Side-chain swaps in a minibinder against a DUF3820 family protein

Target sequence: MELHPDPRFLIDLVNARMPYGRFEGSWLTDLPVFYLEWFERQGWPSGKLGQQLATMYEIKINGLTRLLPPLIREHRQSSSGD

Starting binder, a helical protein of 80 residues: MKISDKELKKLLKKLFKKVEKLEKNSTNSRLIYIMLQLTVLLLNEGDSSEEVREIFKKSFKNPKEVDEIIDLVVKEYEKQ

A model of the two together, with the target as the first chain:
């Protein structure tokens, strides 16, 4: 799976919520590793959601989560301000 | 100073192309592209490349590869 050369991909990622399942409504950046591992074993969903989940998996397993707070601070929109 | 979304997109396309050849020889190509994207965005938000570099080097087995990629991003970003 190829990452997009578009700065909006990571900005969209920090604004995305899980659209279904056990963690429906949770920020994708907050999903636990065990849940992301389940998708890795079963297969990523098609489309943008799958790319986002796979990216979050790579970020978490490589210890890069601490790089996300600056992006979240600058780009995450309030859930009430949709 | 922040560069526009349009210029960020051009920069990322250039960086992705430059590492494509390196990616053929790398064991984790997805992580390289994540590193490019995170570094560019964090620099554009005003963060230091030194902090970003240190975080990646603590996480990766090959710190020289991290230095190569971060140096490339900084070099291309400063041309903007």

The target site combines an N-terminal stretch (Leu3 to Pro7), a hydrophobic patch (Leu10, Leu64, Leu67, Leu71) and polar residues including Glu58, Asn62, Arg66 and Glu74. All structures and outcomes here are computed, and none has been tested by experiment. Each variant swaps binder residues in the baseline, the best design so far.

The first variant changes Lys13 to Met in helix 1, where the lysine rests on target Pro5. The ranking holds level and the baseline stays. Methionine touches target Pro7 instead, apparently an even trade.

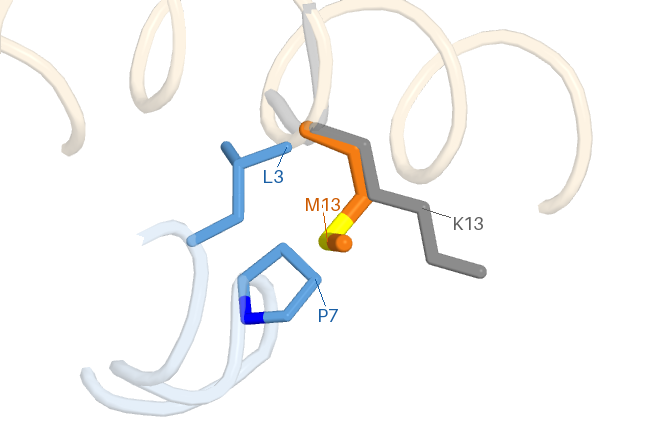
Lys13 to Met near target Leu3 and Pro7, with the old binder overlaid on the new pose, the old side chain gray, the new orange and target residues blue. Dashes in these pictures mark polar contacts in a single prediction; the description keeps to bonds found in a majority of the models.

Leu8 to Ala shortens a helix 1 side chain lying against target Pro7. There is no clear predicted change, and the swap is not kept. Alanine still reaches Pro7, so the extra bulk seems dispensable.

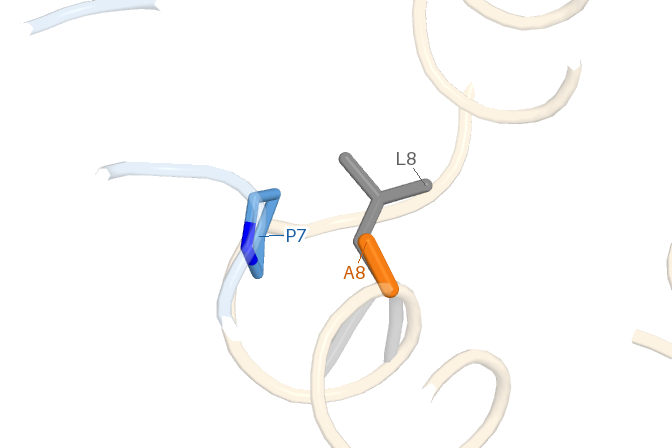
Leu8 to Ala beside target Pro7.

Helix 2 takes Arg30 to Tyr, Leu31 to Tyr and Leu38 to Ile. The original residues touch target Ala54 and Glu58, Asn62, and Leu10, respectively. This variant ranks lower. Tyr30 meets target Met1, Leu3 and Glu58, Tyr31 moves to Leu64, and Ile38 to Leu67 and Leu71. Binder Ile34 also leaves target Thr55 and Glu58, suggesting a less suitable fit of the helix.

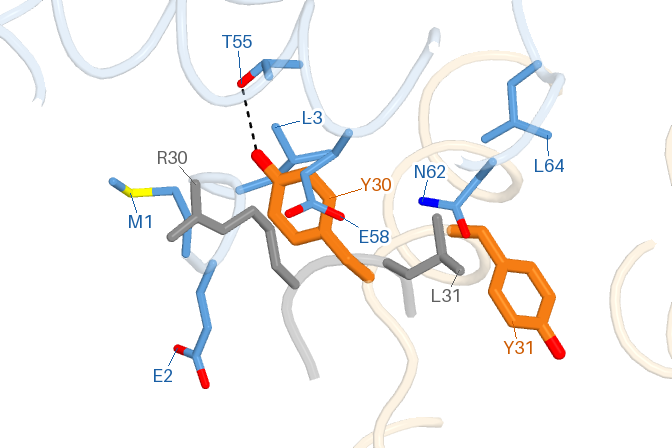
Arg30 to Tyr and Leu31 to Tyr near target Leu3, Glu58, Asn62 and Leu64.

Leu12 to Phe is paired with Tyr33 to Phe. The leucine covers target Pro5, Asp6 and Pro7, and the tyrosine touches Leu3. The variant ranks about even and is set aside. Phe12 keeps both prolines while Phe33 shifts to target Phe9, so the rings seem tolerated.

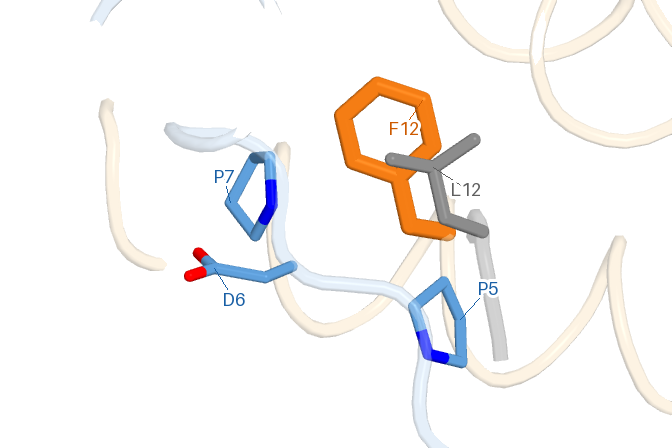
Leu12 to Phe beside target Pro5, Asp6 and Pro7.

Leu31 to Phe and Leu38 to Asp replace side chains touching target Asn62 and Leu10, respectively. The predicted loss is large, and no reliable pose emerges. Burying a carboxylate among leucines is a plausible cause, though the phenylalanine may contribute.

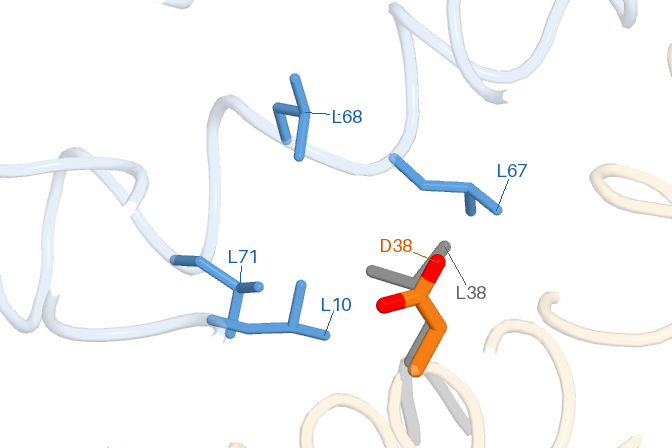
Leu38 to Asp, overlaid on the earlier pose, with target Leu10, Leu67, Leu68 and Leu71.

Leu8 to Met and Lys9 to Arg alter neighbors that both contact target Pro7. The ranking barely moves, so the baseline stands. Both keep that contact. Arg9 forms a salt bridge with target Asp6 but also nears target Arg8, and attraction and repulsion may cancel.

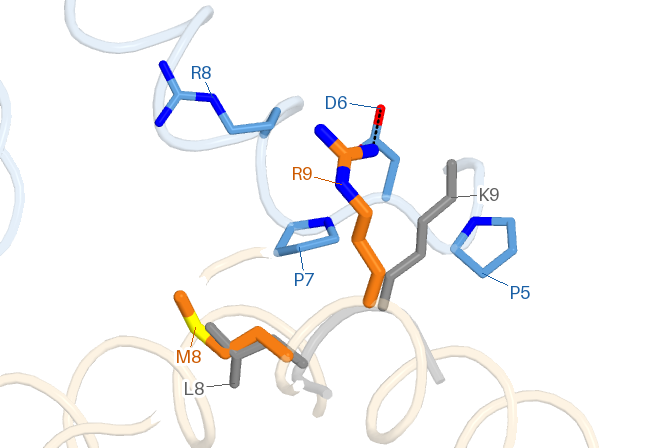
Leu8 to Met and Lys9 to Arg near target Asp6, Pro7 and Arg8.

Next come Lys9 to Leu, at target Pro7, and Leu42 to Tyr, where helix 2 meets target Leu67, Pro70 and Leu71. The pair ranks higher and becomes the baseline. Leu9 stays on Pro7, while Tyr42 lies against Pro70 and Leu71 and hydrogen-bonds to the Leu67 backbone. Binder Leu38 now reaches target Leu67 and Leu71 too. Tyrosine's mix of ring and hydroxyl may suit this patch, but either swap could be responsible.

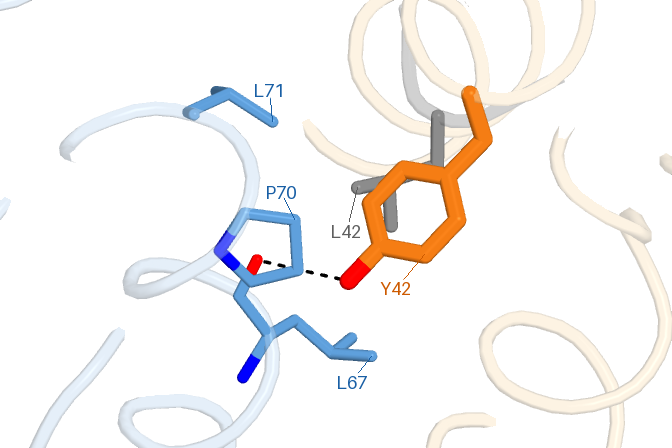
Leu42 to Tyr with target Leu67, Pro70 and Leu71.

Asp47 to Asn changes a loop residue that only grazes target Pro70, and Ile55 to Met changes a helix 3 residue touching target Leu64, Arg66 and Leu67. Together they are computed to be unfavorable. Asn47 has no lasting contact and Met55 retains only Leu67, perhaps giving up packing with nothing in return.

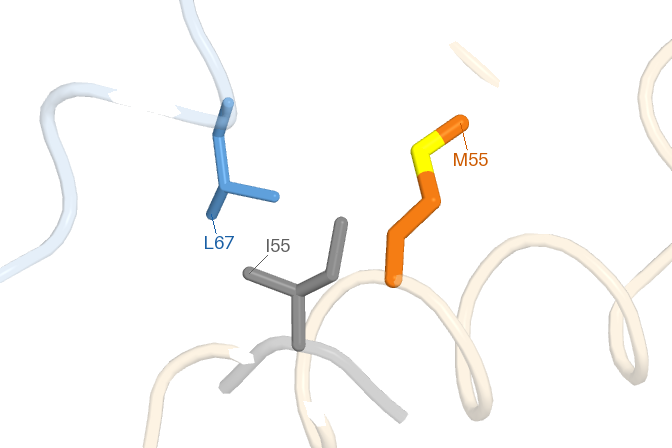
Ile55 to Met beside target Leu67, with the old binder overlaid on the new pose.

Ile55 to Glu, on its own, places a charge in that same spot by target Leu64, Arg66 and Leu67. The result is a predicted gain, and it is carried forward. Glutamate keeps the Leu67 contact and forms a salt bridge with Arg66, which probably more than repays the lost packing.

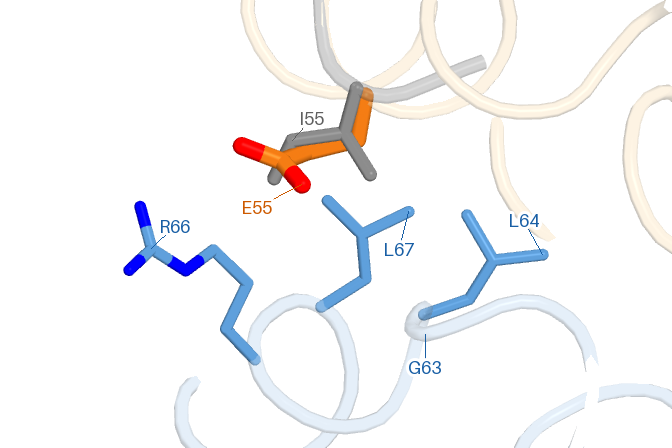
Ile55 to Glu with target Leu64, Arg66 and Leu67.

The next variant combines Lys17 to Glu, Tyr33 to Phe and Glu45 to Met. Lys17 has no stable target contact, Tyr33 touches target Leu3, and Glu45 hydrogen-bonds to target His75 while sitting near the like-charged Glu74. It ranks below the baseline. Glu17 remains out of contact, Phe33 keeps Leu3, and Met45 rests on target Pro70 and Glu74. Losing the His75 bond may outweigh the relief of repulsion, though no swap is isolated.

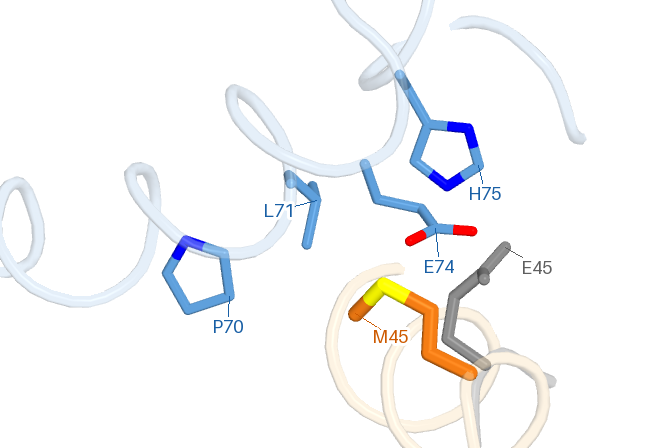
Glu45 to Met near target Pro70, Glu74 and His75.

Leu31 to Phe, Leu38 to Ile and Lys58 to Gly are tried together. Leu31 touches target Asn62, Leu38 spans target Leu10, Leu67 and Leu71, and Lys58 in helix 3 lies near the like-charged target Arg66. The variant ranks far lower. Phe31 adds target Glu58 and Leu64, Ile38 loses Leu71, and Gly58 has no steady partner. Poorer filling of the patch and a glycine-weakened helix are both possible causes.

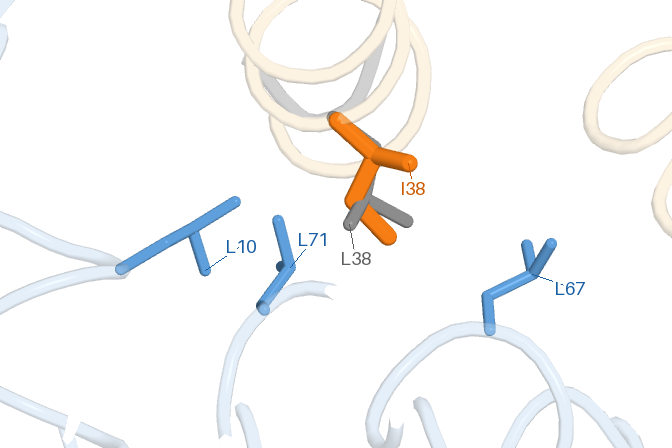
Leu38 to Ile among target Leu10, Leu67 and Leu71.

Leu12 to Val trims a side chain now resting on target Asp6 and Pro7. A predicted loss follows. Valine retains only Pro7. Since phenylalanine was tolerated earlier, the position may need more reach, and valine is also a poorer helix former.

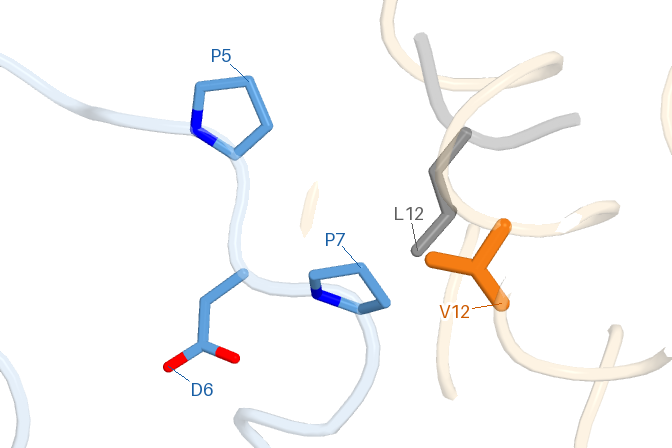
Leu12 to Val beside target Pro5, Asp6 and Pro7.

Tyr33 to Leu, Gln37 to Asn and Ser59 to Ala arrive together. Tyr33 touches target Leu3, Gln37 touches target Leu10, and Ser59 contacts target Asn62 and hydrogen-bonds to its backbone. The set is computed to be favorable and becomes the baseline. Leu33 moves to target Pro5, Asn37 keeps Leu10 and bonds to the Asp6 backbone, and Ala59 stays against Asn62 without the bond. Binder Arg30 gains a hydrogen bond to target Gln51. Smaller side chains may let the N-terminal stretch settle closer, but the credit cannot be divided.

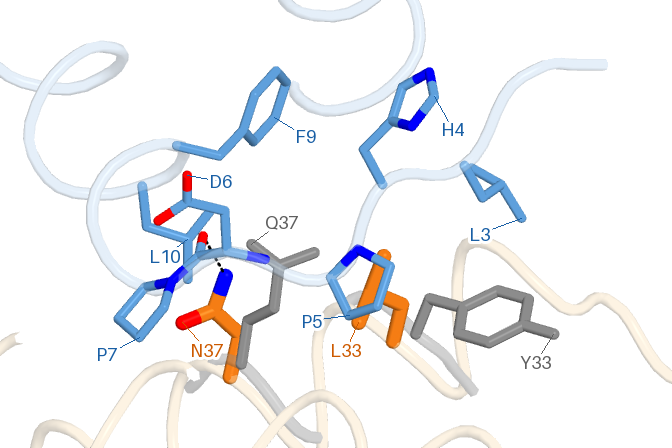
Gln37 to Asn and Tyr33 to Leu near target Leu3, Pro5, Asp6 and Leu10.

Arg30 to Pro replaces a residue that contacts target Leu3, Ala54 and Glu58 and hydrogen-bonds to Gln51 and Thr55. The ranking drops. Proline touches only Glu58, and binder Asn28 and Asn37 lose their hydrogen bonds too. Arginine's reach and donor groups likely help anchor this end of helix 2.

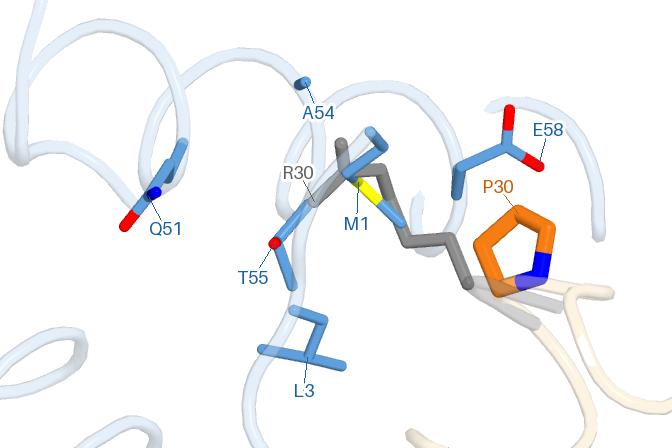
Arg30 to Pro with target Leu3, Gln51, Ala54, Thr55 and Glu58.

Another variant makes Asn28 to Val, Leu31 to Ile and Leu38 to Met. Asn28, in a loop, hydrogen-bonds to target Glu58, Leu31 touches Asn62, and Leu38 sits among target Leu10, Leu67 and Leu71. This is computed to be strongly unfavorable. Val28 loses contact, Ile31 keeps Asn62, and Met38 trades Leu10 and Leu71 for target Ile59. Binder Arg30 also loses its hydrogen bonds, so both polar anchoring and hydrophobic fit seem to suffer.

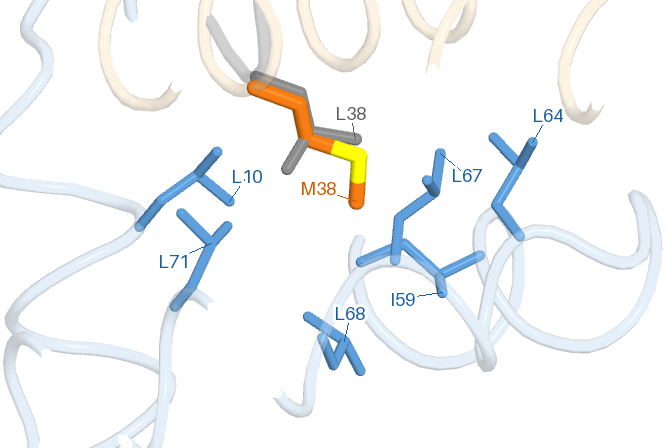
Leu38 to Met with target Leu10, Ile59, Leu67 and Leu71.

Lys58 to Gly, now alone, removes the positive charge near target Arg66. It brings a large predicted loss. Gly58 makes no steady contact, and distant contacts with target Leu3 and Asp6 fade. The local contacts do not explain this, but glycine may destabilize helix 3. This swap could also account for the earlier loss in which it took part.

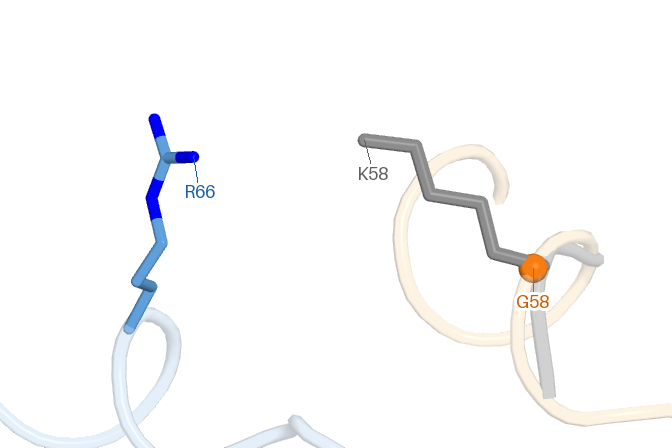
Lys58 to Gly beside target Arg66.

Leu9 to Glu, Phe16 to Tyr and Asn37 to Gln all face the target's N-terminal end. Leu9 touches Asp6 and Pro7, Phe16 touches Leu3 and Pro5, and Asn37 contacts Leu10 and bonds to the Asp6 backbone. The variant falls far below the baseline. Glu9 keeps only Pro7, Tyr16 trades Leu3 for His4, and Gln37 touches Phe9 and Leu10 without the backbone bond. That lost bond and an acid near Asp6 may both contribute.

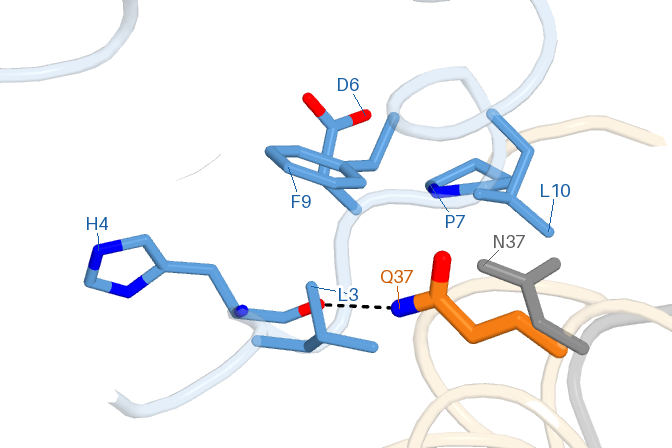
Asn37 to Gln near target Asp6, Phe9 and Leu10.

The best design carries Lys9 to Leu, Tyr33 to Leu, Gln37 to Asn, Leu42 to Tyr, Ile55 to Glu and Ser59 to Ala. It ranks far above the start, with a confidently predicted interface.

Final sequence: MKISDKELLKLLKKLFKKVEKLEKNSTNSRLILIMLNLTVLYLNEGDSSEEVREEFKKAFKNPKEVDEIIDLVVKEYEKQ

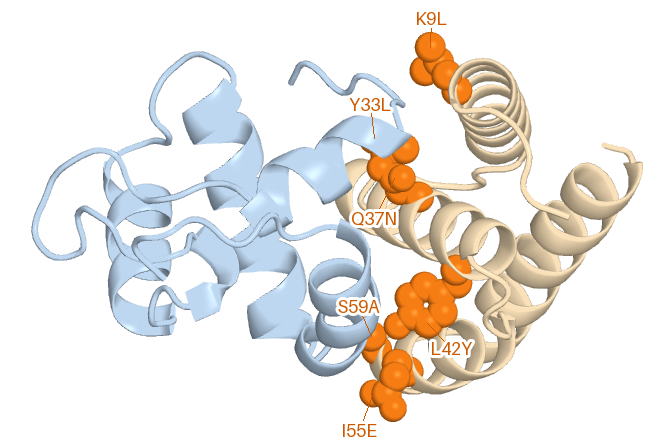
The final complex, with the target pale blue, the binder pale orange and side chains that differ from the start as orange spheres.

The predictions favor a hydrophobic center, with binder Leu38, Leu41, Tyr42 and Phe56 covering the target's leucine patch, and binder Leu9, Leu12, Phe16 and Leu33 along its N-terminal stretch. Around these they favor matched polar groups: Glu55 for target Arg66, Arg30 for Gln51 and Thr55, Asn28 for Glu58, and Asn37 and the Tyr42 hydroxyl for the backbone. Only the gain from Glu55 is isolated. Binder positions 8 and 13 appear tolerant.

The predictions disfavor valine at binder position 12, proline at 30 and glycine at 58. Every variant replacing Leu31 and Leu38 also ranks lower, although the two always change together. Removing a like-charge pairing brings no predicted gain here, possibly because the replacements cost a hydrogen bond or helix stability.